The target, a four-helix bundle protein: MSKYKYDIENRLINFSVNVILVSGNLNGSFASQHLAKQLIRSTTSAALNYGEAQSAESPRDFLHKMRLCLKELRESLVNLKIQKGAELIENFKKLDELLEENNQLIAIFVTSIRTSEQKNK

The starting binder, a nanobody (VHH): EVQLVESGGGLVKPGGSLRLSCAASGFTVSTYTMAWFRQAPGKEREFVSAIFRSGNTYYVDSVKGRFTISRDNAKNSLYLQMNSLRAEDTAVYYCAAAPQVGGDLNDMEYWGQGTLVTVSS

A model of the two together, with the target as the first chain:
């Protein structure tokens, strides 16, 4: 098993890809276009910040980058919930899968940050 | 009513193996997030491993590659296979469950009573 835990990185990348794919059929509405752009930014930023966290220069830098990942994942969760409530995504099965993966990723990052905070005492 | 009952704890020499079991009732294990936690004497309870509803797993770094979480839907049970045991793995191990993760794996809804694992020569 790799020391760098590529399974979390792959999950973030796949999450971003699936968000892009579900967002690729935008209707013309301002709300649909606006939320999709923000969602893609948030999910891809989470993946990129996690990649940078793997090369962190200190435990404090690592925690900072992990907290940035968590922030972006929380933003993407709210965005997905808004799109669900406004019925902007037709593939409701895929949307529910994204919501579940988003929740799992948030839980992982919260737990990882908590563990790292205890180690920095 | 939801119940979680751990078993399989005991005394084992360093380098040895042990398999913990958690029998669940009142819900179906595949529909919940299931996790193992442990608490060593004088320390805070810490997260060990989780298996999500999707079947995805997650492990804390200190046990990755040595411990394997799994579930058996037919027996409605959760397992933790512990290999290459170390003195530092000595703890009371708890089974935990939640129908959905609330953003922190430490915030599980249901807990077992625990089973003691002692790793000692």
């Amino acid at each position: 098993m790799s020391k760098y835990k590529y399974d979390i990185e792959n999950r973030l990348i796949n999450f971003s890809v699936n968000v892009i794919l579900v967002s690729g059929n935008l209707n013309g509405s301002f709300a649909s276009q606006h939320l999709a752009k923000q969602l893609i930014r948030s999910t891809t930023s989470a993946a990129l910040n996690y990649g940078e966290a793997q090369s962190a220069e200190s435990p404090r830098d690592f925690l900072h980058k992990m907290r940035l990942c968590l922030k972006e994942l929380r933003e993407s969760l709210v965005n997905l919930k808004i799109q669900k409530g406004a019925e902007l995504i037709e593939n409701f099965k895929k949307l529910d899968e994204l919501l579940e993966e988003n929740n799992q990723l948030i839980a992982i990052f919260v737990t990882s940050i908590r563990t790292s905070e205890q180690k920095n005492k | 009513e939801v119940q979680l009952v751990e078993s399989g704890g005991g005394l084992v020499k360093p380098g040895g193996s042990l398999r913990l079991s958690c029998a669940a009732s009142g819900f179906t294990v595949s529909t919940y997030t299931m996790a193992w936690f442990r608490q060593a004497p004088g320390k805070e309870r810490e997260f060990v491993s989780a298996i999500f509803r999707s079947g995805n797993t997650y492990y804390v770094d200190s046990v990755k590659g040595r411990f394997t979480i799994s579930r058996d839907n037919a027996k409605n049970s959760l397992y933790l296979q512990m290999n290459s045991l170390r003195a530092e793995d000595t703890a009371v191990y708890y089974c935990a469950a939640a129908p959905q993760v609330g953003g922190d794996l430490n915030d599980m809804e249901y807990w077992g009573q625990g089973t003691l694992v002692t790793v000692s020569s």

The site is almost entirely helical. It runs along target residues Glu100 to Gln118 and also takes in Arg74, Ile8, Arg11 and the loop residue Tyr4. Nonpolar target side chains such as Ala107, Ile108 and Val110 lie among polar ones such as Gln104, Thr111 and Ser112. The nanobody meets this surface mainly with its CDR2 and CDR3 loops.

All structures and outcomes described here are computed predictions, and none is an experimental measurement. Residues are numbered sequentially along each chain, not by an antibody scheme. Each mutant is made from the best binder so far, the incumbent, and is compared with it.

## Mutant 1: position 105

Isoleucine in place of Leu105, in CDR3, gives a far poorer predicted binder. The leucine rests against target Ala107 and Thr111, and its backbone hydrogen-bonds to Thr111. With isoleucine, the nanobody cannot be placed reliably on the target. Since the two side chains are isomers, shape is the likely cause: isoleucine branches next to the backbone, where it may disturb the fit. The starting design remains the incumbent.

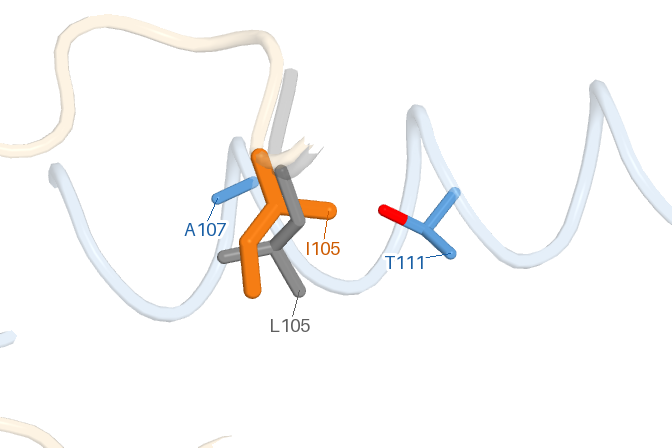
Isoleucine in place of Leu105, with the old side chain in gray, the new one in orange, and target Ala107 and Thr111 in blue. Here and below, any dashes link polar atoms that lie close in one sampled model; the text follows the consensus of the predictions, so the two can differ.

## Mutant 2: position 52

With isoleucine in place of Phe52, in CDR2, predicted affinity falls sharply. The phenyl ring lies against target Gln104 and Ile108, whereas the mutant has no dependable modelled pose. Isoleucine is also hydrophobic, so what is missing is probably the ring's reach or its flat face. Phe52 stays.

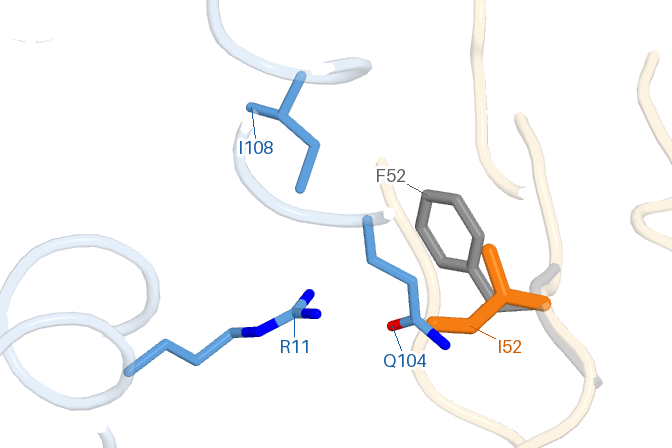
Isoleucine in place of Phe52, laid onto the incumbent's pose beside target Arg11, Gln104 and Ile108.

## Mutant 3: position 57

Tryptophan in place of Thr57, in CDR2, leaves predicted affinity about the same. The threonine only grazes target Arg11, and the much larger indole does no more. Extra bulk seems to offer little where it finds no surface to cover, and the mutation is not carried forward.

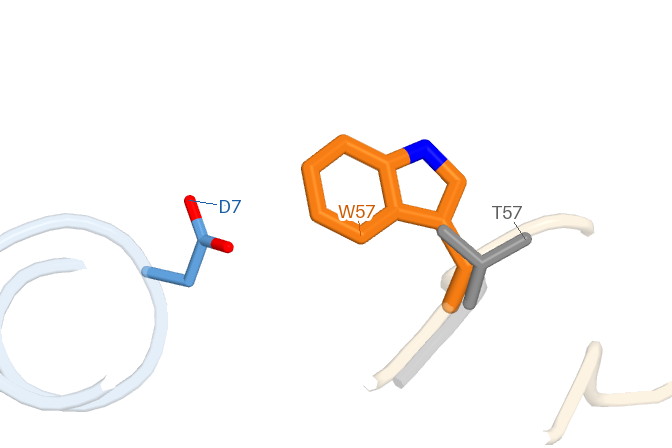
Tryptophan in place of Thr57, shown with target Asp7.

## Mutant 4: position 103

Glutamate in place of Gly103, in CDR3, makes a better predicted binder. The glycine makes only glancing contact with target Ile106, Ala107 and Val110. Glutamate reaches target Arg74 and forms a salt bridge, although binder Val101 stops packing against target Ala107. The new charge pair appears to outweigh that loss, and this mutant becomes the incumbent.

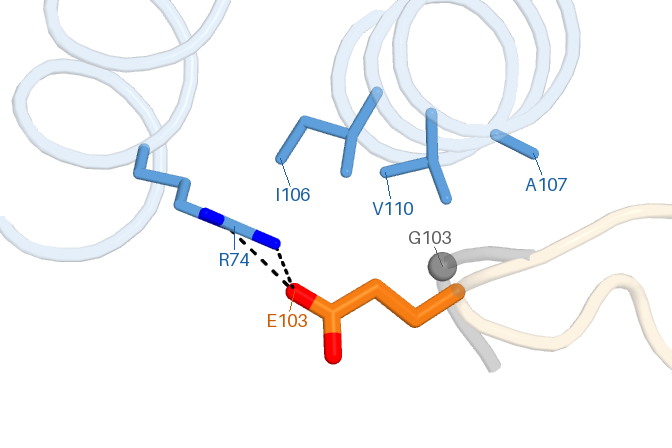
Glutamate in place of Gly103, among target Arg74, Ile106, Ala107 and Val110.

## Mutant 5: position 102

With proline in place of Gly102, also in CDR3, the modelled interface improves greatly. Local contacts do not explain this, since either residue merely brushes target Ala107. Elsewhere, binder Asn56 gains a hydrogen bond to target Gln104. Glycine allows the most backbone freedom of any residue and proline the least, so the proline may hold the loop in a shape suited to the site. The new incumbent carries both Pro102 and Glu103.

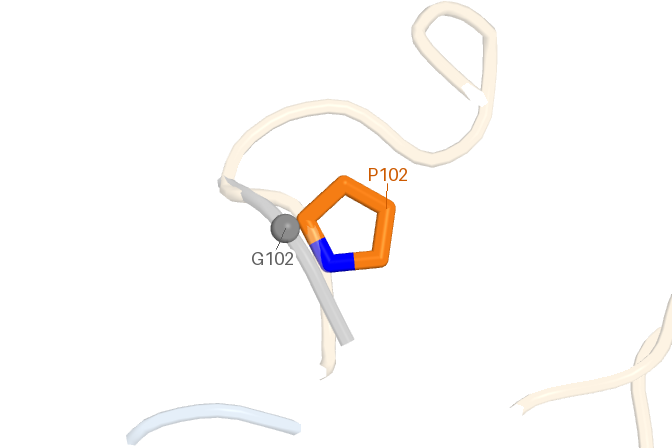
Proline in place of Gly102, with no target residue near enough to be drawn.

## Mutant 6: position 58

Aspartate in place of Tyr58, in CDR2, is expected to hurt badly. The tyrosine packs against target Ile8 and Ile108 and hydrogen-bonds to target Ser112. No convincing complex emerges for the mutant. A short, charged side chain presumably fails to cover the isoleucines and is costly to bury beside them. The incumbent keeps Tyr58.

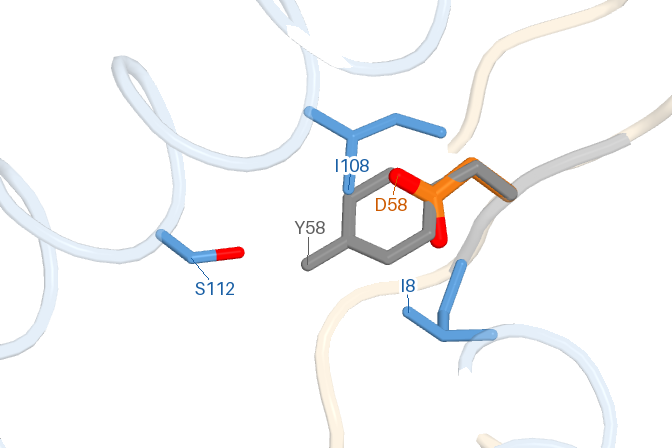
Aspartate in place of Tyr58, superimposed on the incumbent's pose with target Ile8, Ile108 and Ser112.

## Mutant 7: position 52

The predicted effect of arginine in place of Phe52 is strongly negative. The ring that covers target Gln104 and Ile108 is gone, and the nanobody's placement becomes uncertain. Arginine has ample length, but its flexible, charged side chain is probably a poor substitute for a rigid nonpolar face. The incumbent is unchanged.

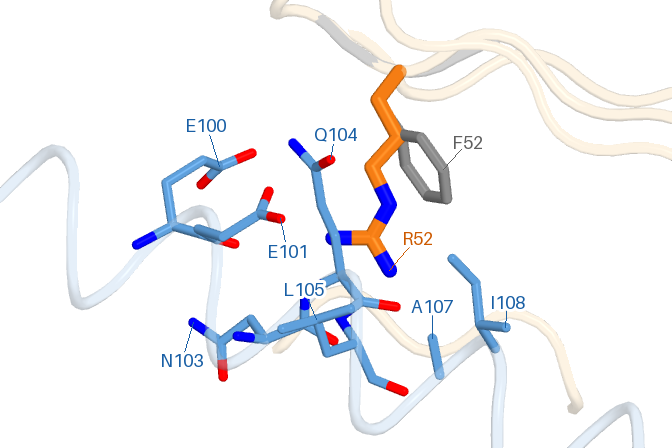
Arginine in place of Phe52, laid onto the incumbent's pose near target residues including Glu100, Gln104, Ala107 and Ile108.

## Mutant 8: position 52

Valine in place of Phe52 yields a much poorer predicted binder. Again no trustworthy pose is found. Valine is nonpolar but probably too short to span target Gln104 and Ile108 as the ring does. Taken with isoleucine and arginine, it suggests that neither hydrophobicity nor length is enough by itself. Phe52 is retained.

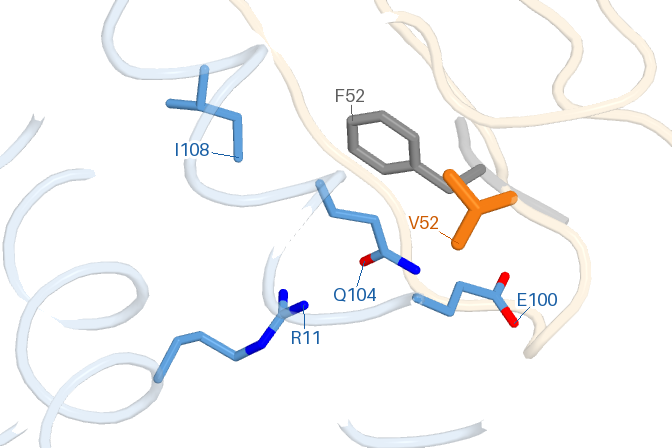
Valine in place of Phe52, with target Arg11, Glu100, Gln104 and Ile108.

## Mutant 9: position 56

With tryptophan in place of Asn56, in CDR2, the modelled interface deteriorates severely. The asparagine lies against target Arg11 and hydrogen-bonds to target Gln104. Tryptophan spreads across target Asp7, Ile8, Arg11, Gln104 and Ile108, but that hydrogen bond disappears, as does the one from binder Ser54 to the same glutamine. Covering a polar amide while removing its partners may cost more than the wider packing returns. Asn56 stays.

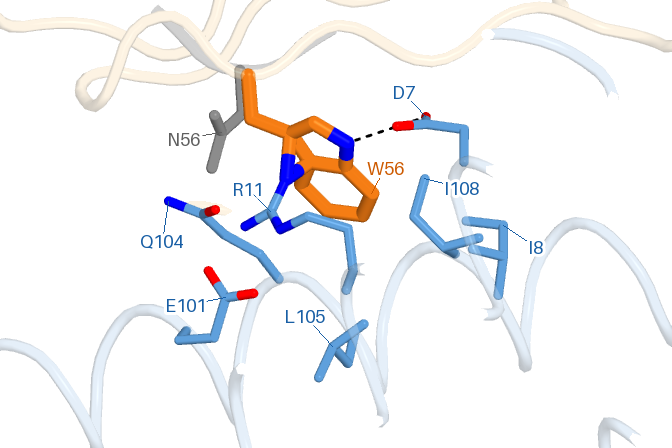
Tryptophan in place of Asn56, among target residues including Asp7, Ile8, Arg11, Gln104 and Ile108.

## Mutant 10: position 101

Tyrosine in place of Val101, in CDR3, makes predicted affinity fall steeply. In the incumbent, the valine sits against target Asn103 and Gln104. Tyrosine keeps the contact with Asn103 but trades Gln104 for target Glu100. That shift hardly accounts for so large a loss, though the ring may be too bulky to sit where valine does. The mutation is dropped.

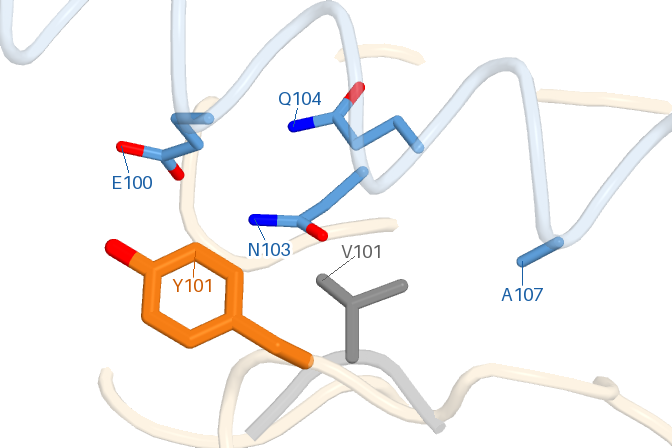
Tyrosine in place of Val101, beside target Glu100, Asn103, Gln104 and Ala107.

## Mutant 11: position 54

Asparagine in place of Ser54, in CDR2, is expected to help. Both residues hydrogen-bond to target Gln104, so their contacts offer no clear explanation. The longer amide side chain, which can both donate and accept, may meet the glutamine with better geometry. Asn54 joins Pro102 and Glu103 in the incumbent.

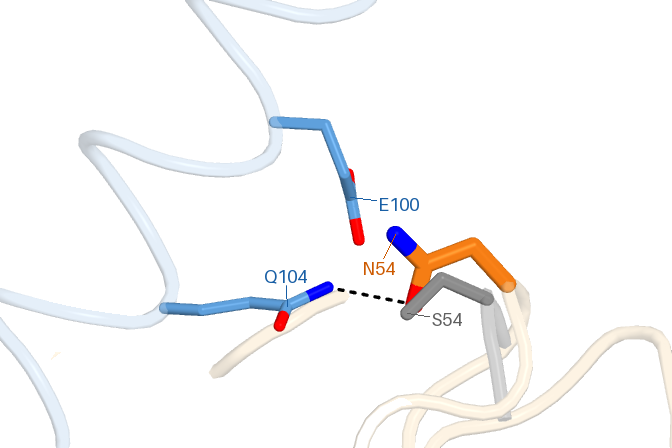
Asparagine in place of Ser54, with target Glu100 and Gln104.

## Mutant 12: position 53

For asparagine in place of Arg53, in CDR2, the predicted effect is negative. The arginine forms a salt bridge with target Glu100, while the shorter, neutral asparagine scarcely reaches target Glu100 or Gln104. Loss of the charge pair is the simplest explanation, and Arg53 is kept.

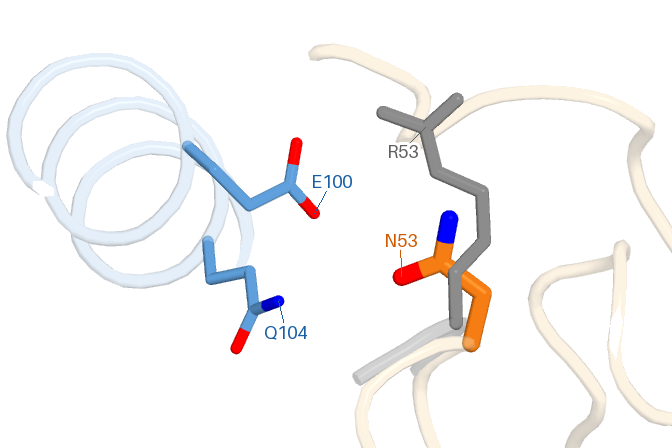
Asparagine in place of Arg53, near target Glu100 and Gln104.

## Mutant 13: position 105

The mutant with serine in place of Leu105 is a far poorer predicted binder. Serine still hydrogen-bonds to target Thr111, but the leucine's packing against target Ala107 and Thr111 is lost. Binder Asn56 also loses a hydrogen bond to target Glu101. Alongside the isoleucine result, this suggests that the position needs nonpolar bulk of a particular shape. The incumbent stands.

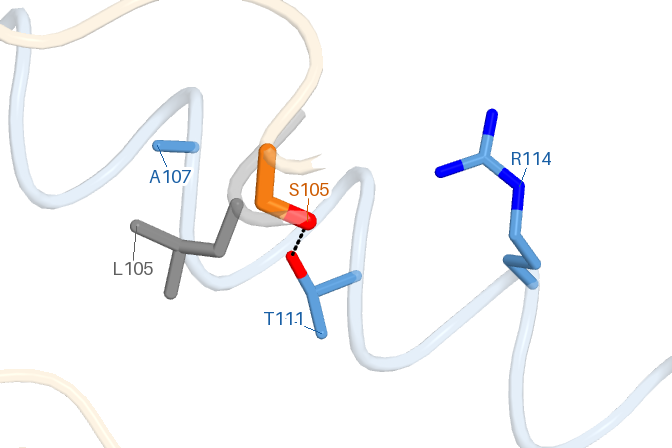
Serine in place of Leu105, with target Ala107, Thr111 and Arg114.

## Mutant 14: position 104

With glycine in place of Asp104, in CDR3, the predicted effect is roughly neutral. The aspartate packs against target Val110, hydrogen-bonds to target Thr111 and forms a salt bridge with target Arg114. Glycine only skims these residues and target Ala107, so the contacts alone would suggest a loss. Perhaps the aspartate's interactions only just repay the cost of stripping water from its carboxylate. The incumbent keeps Asp104.

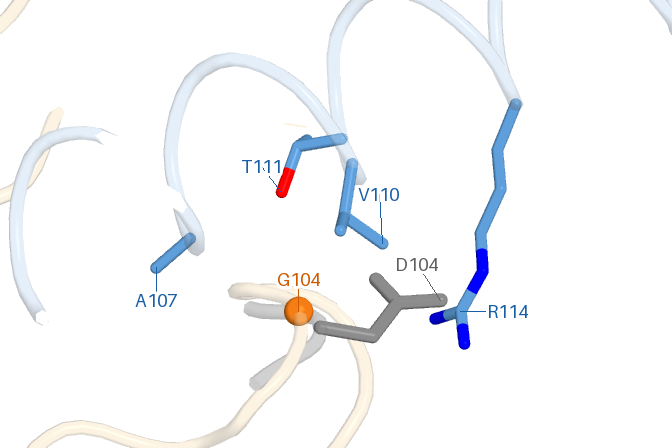
Glycine in place of Asp104, alongside target Ala107, Val110, Thr111 and Arg114.

## Mutant 15: position 58

With leucine in place of Tyr58, predicted affinity falls. Leucine still packs against target Ile108 but gives up the contact with target Ile8 and the hydrogen bond to target Ser112. Binder Asn56 also stops packing against target Arg11. The setback is milder than with aspartate, plausibly because a nonpolar side chain does part of the tyrosine's job. Tyr58 stays.

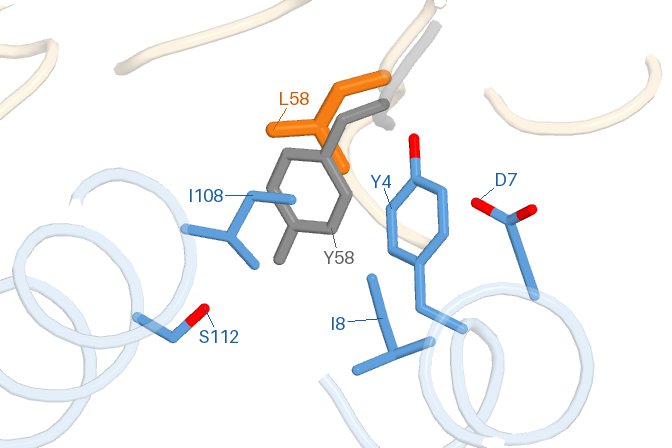
Leucine in place of Tyr58, with target Tyr4, Asp7, Ile8, Ile108 and Ser112.

## The design and its interface

The best design of the series is mutant 11: EVQLVESGGGLVKPGGSLRLSCAASGFTVSTYTMAWFRQAPGKEREFVSAIFRNGNTYYVDSVKGRFTISRDNAKNSLYLQMNSLRAEDTAVYYCAAAPQVPEDLNDMEYWGQGTLVTVSS

It has asparagine in place of Ser54, proline in place of Gly102 and glutamate in place of Gly103. It is a far better predicted binder than the starting design, and its interface is modelled with confidence.

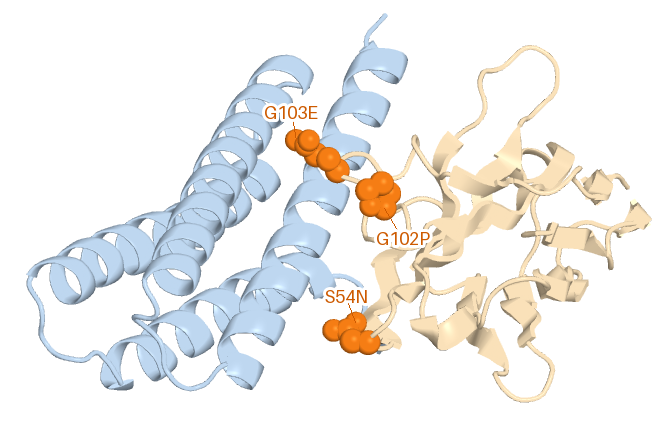
The whole final complex, with the target in pale blue, the binder in pale orange and the side chains that differ from the start as orange spheres.

Against this target, the predictions favor closely fitted packing at three binder positions. Phe52 lays an aromatic ring on target Gln104 and Ile108. Tyr58 covers target Ile8 and Ile108 while hydrogen-bonding to Ser112. Leu105 fits against target Ala107 and Thr111. Every replacement tried at these positions is expected to hurt, including the nonpolar ones.

Around this core, the predictions favor asparagines at binder positions 54 and 56 as partners for target Gln104, and complementary charges that pair binder Arg53 with target Glu100 and binder Glu103 with target Arg74. In CDR3 they also prefer a compact valine at 101 and a proline at 102, the latter possibly for its stiffness. Binder positions 57 and 104 appear more tolerant, though each is tested with only one substitution.

The changes to avoid, by these predictions, are removing the rings at binder positions 52 and 58, putting a small polar or β-branched residue at 105, giving up the positive charge at 53, and introducing large aromatic side chains at 56 or 101.